# Fitting a nanobody to the helices of a carboxymuconolactone decarboxylase-like protein

A surface that mixes hydrophobic and charged side chains poses an awkward chemical problem. A binder has to cover the leucine, methionine and aromatic rings while finding partners for the polar groups that it cuts off from water. The site considered here was such a surface, a mostly helical face of a carboxymuconolactone decarboxylase-like domain-containing protein from Bacillaceae. The binder was a nanobody (VHH) of 121 residues.

Target sequence: MEHSYEPSNSIEAALHDYKMGLGTFTQKMPDLAQHYNAFTEACFKEGSLSQKQKQLIALGISLYSQDEYCIIYHVKGCLDQGASEEEVLEAVGVTAAFGGGAAMSQAVTLVQEAMDELNQGQMKQ

Starting nanobody sequence: QVQLVESGGGSVQAGGSLRLSCAASGYISSDALVAWFRQAPGKGDERVAVIDLGSGATNYADSVKGRFTISQDNAKNTVYLQMNSLKPEDTALYYCASLDMKEPFSFTYNWGQGTQVTVSS

The two are predicted to dock like this:
């Protein structure tokens, strides 16, 4: 395993780890990765719901399932689609109505941290 | 769609240096992951170097660590692989690949056609 990497924060580390793992999976299982990507791309395509609305839905699902990688990536997805902090927090609120304290715990920690770090990173694009 | 074109391959004597380029002909996200792979005759693919365009983080295979350096030039939409202290065992087809994450579980993975590197003893 090659390893000469130190990210500047935990959000960058999680995103990098996911990309590295996804790349390794894609290299080893290219046909499976290709079909999975095609399915997910179709799911998130602009349609009757905008891409932003689909990202907000996905963020809520990620919070409810307590999948930290998904939470980080869907916060990123929301920001990439122009979602405001208020829109993200409203999606959190809807999720908390079903997920209770578990969803809120992630919302007030991981979601807020990801919003803060990824907003700063967006200025580099 | 991103199209990747490698260049800079060729023949060199052991101990020499080469610099490979991976030029993108379309948009590459500023947070994409770009990797260099090599395939020697009769062997599987080896991922030799990776750069995370978002964080700047890099990773290297043990076989090339300290000799190879991956870098980016955002203005030219190009990623480089500087290969120093080349050995005959570095002889391979080198190609780059990019992973551009638009969405979790939805990404673009593109491959170039490769550039040959031959290191003679």
């Amino acid at each position: 395993m090659e390893h000469s990497y130190e990210p500047s924060n935990s959000i960058e580390a999680a995103l990098h780890d996911y990309k590295m793992g996804l790349g390794t999976f894609t290299q080893k299982m290219p046909d499976l990765a290709q079909h999975y990507n095609a399915f997910t791309e179709a799911c998130f395509k602009e349609g009757s719901l905008s891409q932003k609305q689909k990202q907000l839905i996905a963020l809520g699902i990620s919070l409810y399932s307590q999948d930290e990688y998904c939470i980080i990536y869907h916060v990123k997805g929301c920001l990439d689609q122009g979602a405001s902090e208020e829109e993200v927090l409203e999606a959190v609120g809807v999720t908390a109505a079903f997920g209770g304290g578990a969803a809120m715990s992630q919302a007030v920690t991981l979601v807020q941290e990801a919003m803060d770090e990824l907003n700063q990173g967006q200025m580099k694009q | 769609q991103v199209q990747l074109v490698e260049s800079g391959g060729g023949s060199v004597q052991a101990g020499g240096s080469l610099r490979l380029s991976c030029a993108a002909s379309g948009y590459i996200s500023s947070d994409a992951l770009v990797a260099w792979f090599r395939q020697a005759p009769g062997k599987g693919d080896e991922r030799v170097a990776v750069i995370d365009l978002g964080s700047g983080a890099t990773n290297y295979a043990d076989s090339v660590k300290g000799r190879f350096t991956i870098s980016q030039d955002n203005a030219k939409n190009t990623v480089y692989l500087q290969m120093n202290s080349l050995k005959p065992e570095d002889t391979a087809l080198y190609y780059c690949a990019s992973l551009d994450m638009k969405e979790p579980f939805s990404f673009t993975y593109n491959w170039g056609q490769g550039t040959q590197v031959t290191v003679s003893s």

No experiment stands behind these structures or binding outcomes; all are computed predictions. Residues are numbered sequentially along each chain, without an antibody numbering scheme.

In the starting model, the nanobody's first two binding loops, CDR1 and CDR2, gathered around target His16, Lys19 and Met20. Its third loop, CDR3, spread across several helices, reaching target Leu22, Tyr36, Thr40 and Tyr73. Each mutant was made from the best design so far, called the baseline, and compared with it.

## Phe107Tyr

Predicted affinity for the target was essentially unchanged after Phe107Tyr. In CDR3, the phenylalanine had rested against target Leu22 and Asn37. Tyrosine kept those contacts, added packing and a hydrogen bond with target Thr26, and formed a backbone hydrogen bond to Asn37.

A hydroxyl group gives up bonds to water when it enters an interface, which may explain why the additions brought no net benefit. The baseline kept Phe107.

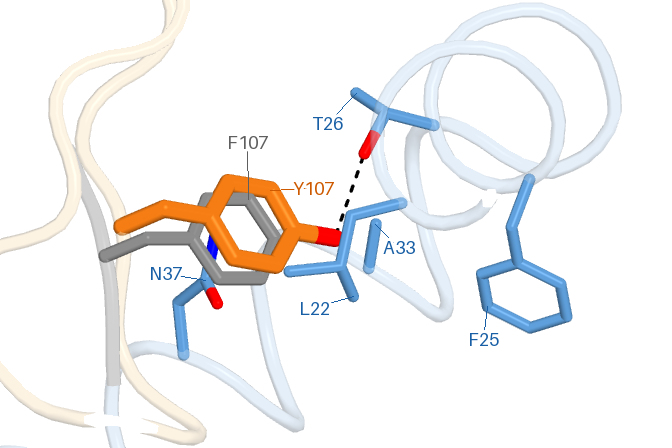
Phe107Tyr, with the old side chain in gray, the new one in orange, and target Leu22, Phe25, Thr26, Ala33 and Asn37 in blue. Here and below, any dashes link polar atoms that lie close in one sampled model; the discussion ignores those that don't recur across predictions.

## Phe105Tyr

Relative to the baseline, Phe105Tyr seemed to leave modelled complex formation unaffected. This CDR3 ring had lain among target Tyr18, Tyr36, Thr40 and Cys70, with a backbone hydrogen bond to Thr40. Tyrosine preserved all but the Tyr18 contact, while binder Ala57 lost touch with target Tyr5.

The site apparently accommodated the hydroxyl without offering it a partner. The substitution was not carried forward.

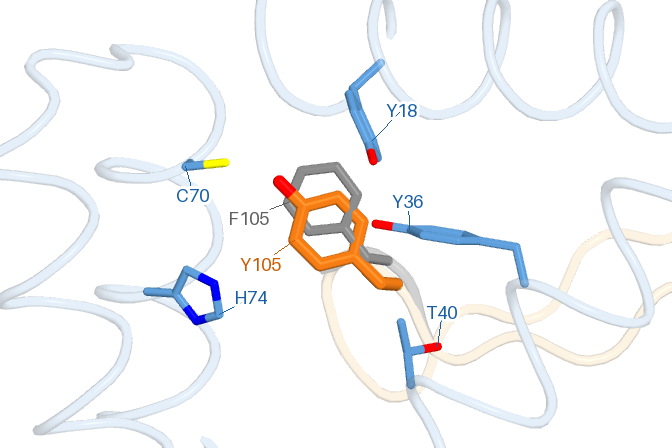
Phe105Tyr among target Tyr18, Tyr36, Thr40, Cys70 and His74.

## Asp52Glu

The predicted consequence of Asp52Glu was a large loss in binding. The aspartate, in CDR2, had packed against target His16, hydrogen-bonded to it and formed a salt bridge with target Lys19. With glutamate, no binding arrangement could be modelled reliably, so there were no new contacts to inspect.

Glutamate carries the same charge on a chain longer by one methylene group. A reasonable inference is that the placement of the carboxylate mattered, and charge alone was insufficient. Asp52 stayed.

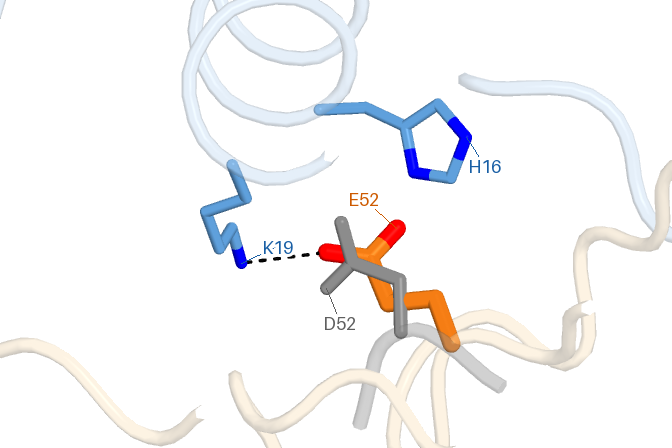
Asp52Glu beside target His16 and Lys19.

## Met101Val

The Met101Val mutant was predicted to be an improved binder, and it became the baseline. Methionine at this CDR3 position had touched target Tyr18, Leu22 and Tyr73, and valine exchanged the Tyr18 contact for one with target Lys19. Elsewhere, binder Thr58 gained hydrogen bonds to the backbone of target Tyr5, and binder Glu103 settled against target His74. Binder Ala57 lost its contact with target Tyr5, as did binder Phe105 with target Cys70.

Valine is short and branched, so it may have supplied hydrophobic packing with less flexibility to lose on binding. The more distant rearrangements could also have contributed.

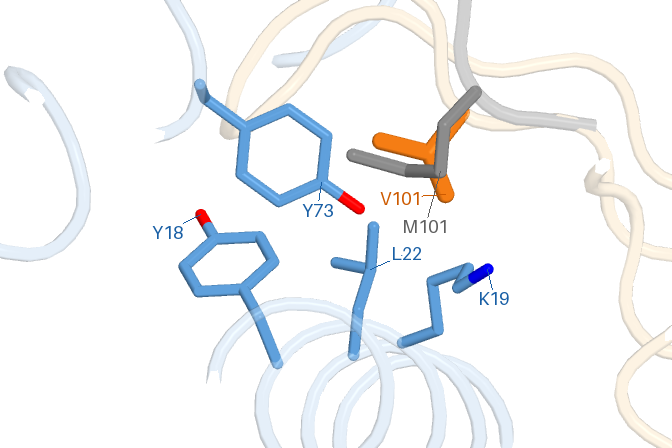
Met101Val with target Tyr18, Lys19, Leu22 and Tyr73.

## Tyr109Leu

With Tyr109Leu, the nanobody outperformed the baseline in the predictions. The tyrosine, near the end of CDR3, had leaned on target Thr26, whereas leucine only grazed it.

The contacts did not explain this gain. Leucine may have suited the conformation of the loop, but that is conjecture. The baseline now carried Met101Val/Tyr109Leu.

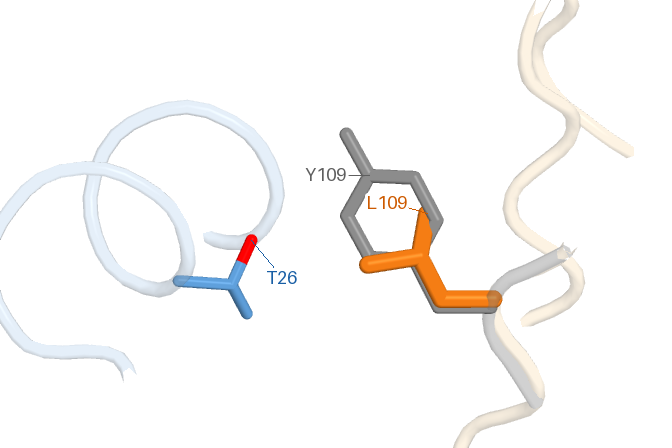
Tyr109Leu next to target Thr26.

## Phe105His

Once Phe105His was introduced, binding was expected to decrease relative to the baseline. In the current model, binder Phe105 sat against target Leu22, Phe25, Ala33 and Tyr36, a somewhat different setting from its starting one. Histidine kept the backbone hydrogen bond to target Thr40, packed against Tyr36 and Thr40, and hydrogen-bonded to Tyr36, but it lost the other hydrophobic neighbours. Binder Thr58 also gained a backbone hydrogen bond to target Ser4.

Since tyrosine had been tolerated here, the position seemed to prefer a larger, mostly nonpolar ring to the polar imidazole, even when that ring brought a hydrogen bond. Phe105 was retained.

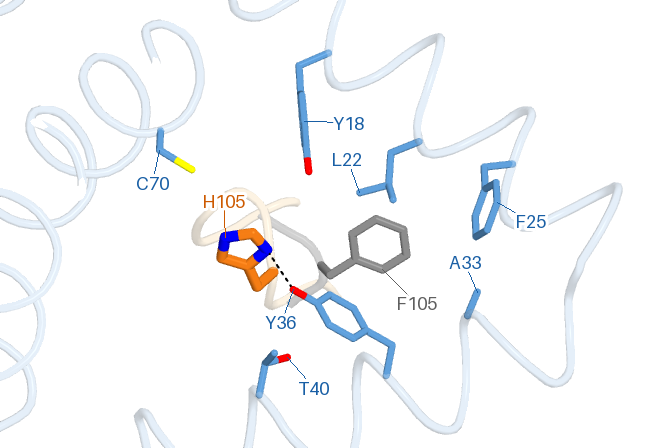
Phe105His among target Tyr18, Leu22, Phe25, Ala33, Tyr36, Thr40 and Cys70.

## Leu33Tyr

Predicted affinity was sharply reduced after Leu33Tyr. This CDR1 leucine had nestled against target Lys19 and Met20, and the mutant gave no trustworthy model of the complex.

Leucine is a good match for methionine and for the hydrocarbon stem of lysine. A long, rigid tyrosine may have crowded this spot, where the same lysine also paired with binder Asp52. The baseline kept Leu33.

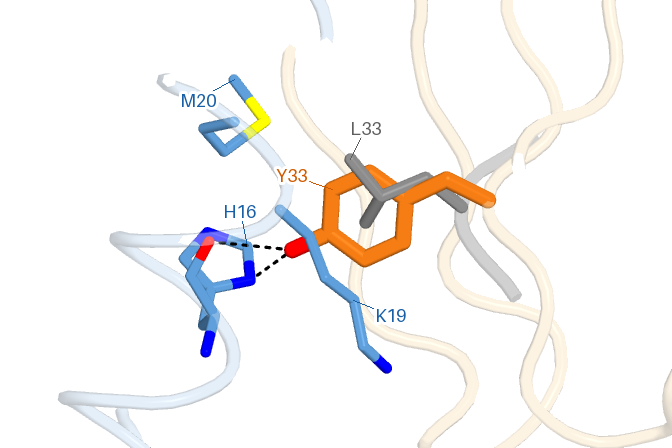
Leu33Tyr near target His16, Lys19 and Met20.

## Phe107Leu

Compared with the baseline, Phe107Leu was predicted to disfavor complex formation strongly. By this stage the phenylalanine spanned target Leu22, Thr26, Ala33 and Asn37. Leucine held on to Leu22 and Asn37, including a backbone hydrogen bond to the latter, but no longer reached Thr26 or Ala33.

The changes spread further. Binder Ser55, Glu103 and Pro104 lost packing against target Glu12, His74 and Cys70, respectively, and binder Asp31 came close to the like charge of target Asp80. Binder Phe105 did gain contacts with target Thr40 and Cys70. Taken with the neutral tyrosine result, this suggested that position 107 needed the breadth of an aromatic ring, which hydrophobicity alone could not replace. Phe107 stayed.

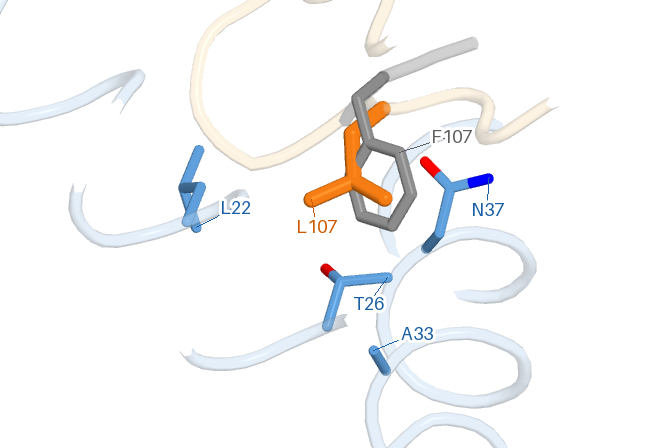
Phe107Leu with target Leu22, Thr26, Ala33 and Asn37.

## Ser106Tyr

Ser106Tyr made no appreciable difference to predicted complex formation. The serine, between binder Phe105 and Phe107, had touched only target Thr40. Tyrosine extended to target Glu41 as well, and binder Glu103 gained a hydrogen bond to target His74.

There appeared to be room for a much larger side chain, but little reward for filling it. The baseline was unchanged.

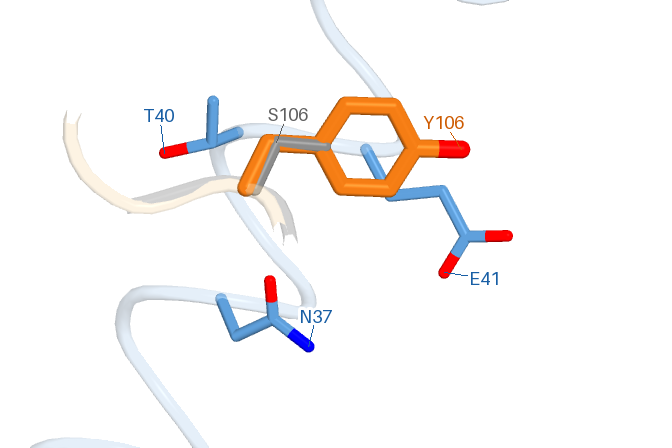
Ser106Tyr alongside target Asn37, Thr40 and Glu41.

## Ser106Thr

The computed verdict on Ser106Thr was a roughly equivalent binder. Where serine had simply rested on target Thr40, threonine hydrogen-bonded to it and packed against target Glu41.

Threonine keeps the hydroxyl and adds a methyl group, and its new bond may merely have replaced one to water. This mutant was also set aside.

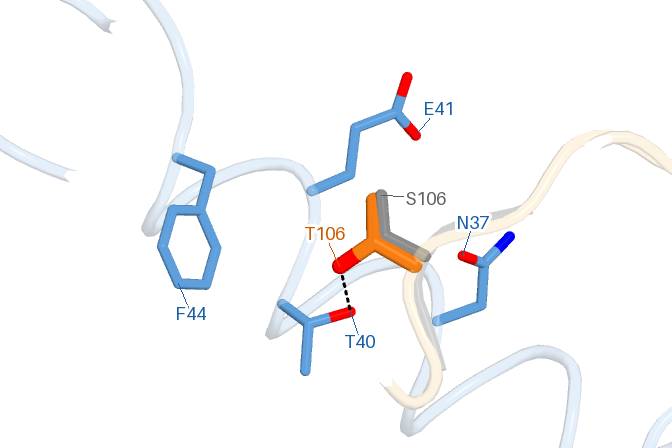
Ser106Thr with target Asn37, Thr40, Glu41 and Phe44.

## Asp52Pro

The Asp52Pro mutant fell far short of the baseline in predicted binding. Proline has no carboxylate to reproduce the aspartate's hydrogen bond to target His16 or its salt bridge with target Lys19, and the mutant could not be placed on the target with any certainty.

Proline might also have distorted the CDR2 backbone. Because glutamate had fared badly too, the simplest reading was that the site depended on both the charge and the length of aspartate. Asp52 was kept.

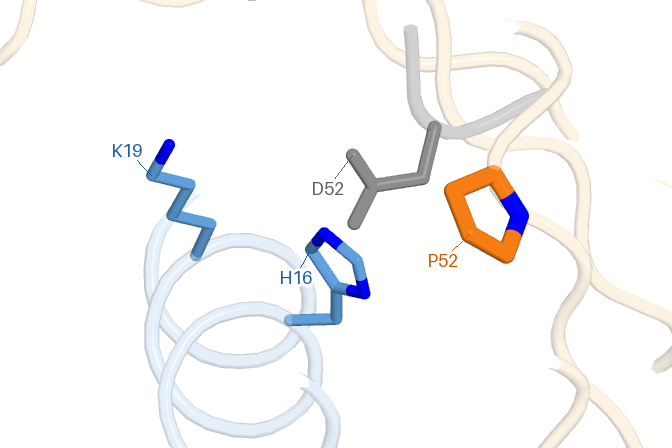
Asp52Pro beside target His16 and Lys19.

## Ala57Asp

With Ala57Asp in place, binding was expected to weaken. The CDR2 alanine lay against target Pro7, in the N-terminal loop, and target His16. Aspartate retained only the histidine contact.

A methyl group suits the nonpolar ring of proline, whereas a carboxylate is costly to remove from water and found no salt bridge here. That mismatch probably accounted for the loss, and Ala57 remained.

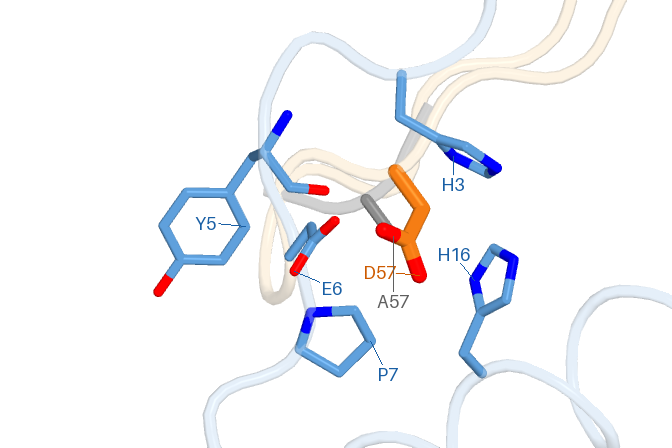
Ala57Asp near target His3, Tyr5, Glu6, Pro7 and His16.

## Ser106Ile

Computed affinity stayed about the same after Ser106Ile. Isoleucine kept the serine's contact with target Thr40 and also reached target Glu41 and Phe44. Binder Phe105 gained packing against target Thr40, while binder Glu103 traded its packing against target His74 for a hydrogen bond.

As with tyrosine, covering more of this partly charged patch apparently offered no advantage in itself. Isoleucine was not adopted.

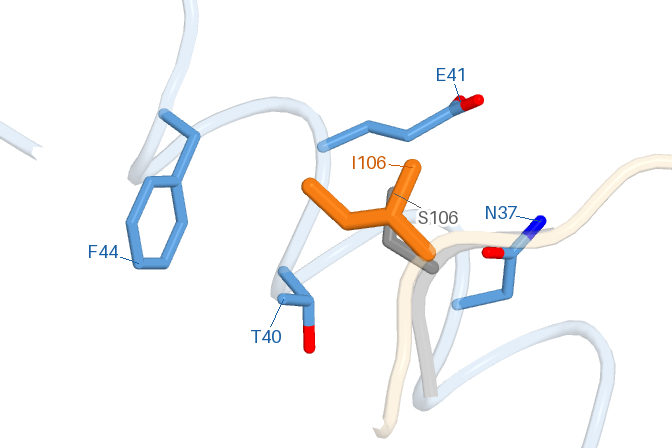
Ser106Ile with target Asn37, Thr40, Glu41 and Phe44.

## Gly56Lys

Relative to the baseline, Gly56Lys seemed neither to favor nor to disfavor the modelled complex. The CDR2 glycine had scarcely brushed target Tyr5, and lysine lay against it.

That tyrosine belonged to the target's N-terminal loop, where a modest packing gain may have been offset by the cost of restraining a flexible lysine. The baseline kept Gly56.

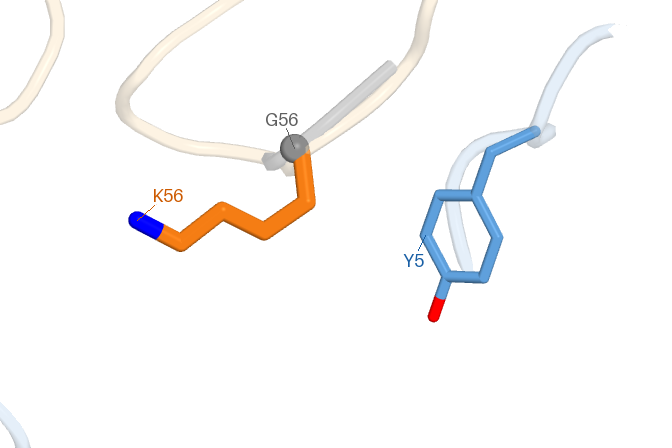
Gly56Lys next to target Tyr5.

## Ser106His

Ser106His brought a predicted gain in complex formation and was carried forward. Histidine added target Glu41 to the serine's contact with target Thr40. Nearby, target Tyr18 gained packing from binder Val101 and a hydrogen bond with the backbone of binder Phe105.

Touching Glu41 could not by itself explain the result, because tyrosine, threonine and isoleucine had all done so without benefit. Only histidine brought the contacts with target Tyr18, so it may have helped by subtly changing how CDR3 was seated.

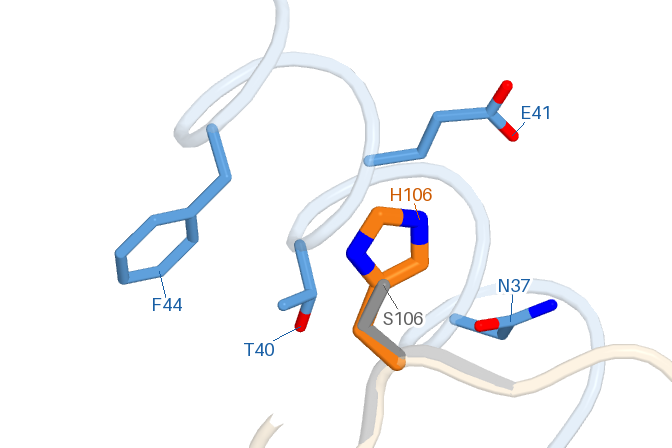
Ser106His alongside target Asn37, Thr40, Glu41 and Phe44.

## Met101Val/Ser106His/Tyr109Leu

The best design overall was Met101Val/Ser106His/Tyr109Leu, which was predicted to bind far better than the starting nanobody. All of its substitutions lay in CDR3, and its interface was modelled with confidence.

Final nanobody sequence: QVQLVESGGGSVQAGGSLRLSCAASGYISSDALVAWFRQAPGKGDERVAVIDLGSGATNYADSVKGRFTISQDNAKNTVYLQMNSLKPEDTALYYCASLDVKEPFHFTLNWGQGTQVTVSS

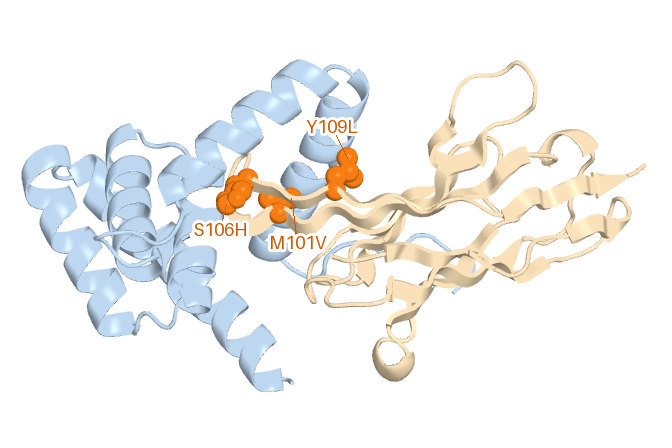
The whole final complex, with the target in pale blue, the nanobody in pale orange and the Met101Val/Ser106His/Tyr109Leu side chains as orange spheres.

## What this target wants from a binder

Around target His16, Lys19 and Met20, the predictions favored a close fit from CDR1 and CDR2. That meant aspartate at binder position 52 to pair with the histidine and lysine, leucine at 33 against the lysine and methionine, and a small nonpolar alanine at 57 beside target Pro7. Binder Asp31, Asn59, Glu103 and Pro104 also made contacts in both the starting and final models, but were never substituted, so their importance remained untested.

Across the hydrophobic patch around target Leu22, Ala33 and Tyr36, the predictions favored large aromatic rings at binder positions 105 and 107, with phenylalanine and tyrosine about equal in the starting design. The gains came from the surrounding CDR3 positions: compact valine at 101, leucine at 109 and histidine at the otherwise tolerant 106.

The changes to avoid were lengthening or removing the carboxylate at binder position 52, placing a bulky ring at 33, adding negative charge at 57, and using a small polar ring at 105 or an aliphatic side chain at 107. Extra hydrogen bonds or packing contacts alone were a poor guide to predicted binding. The predictions favored keeping the polar and aromatic anchors intact while adjusting the CDR3 residues around them.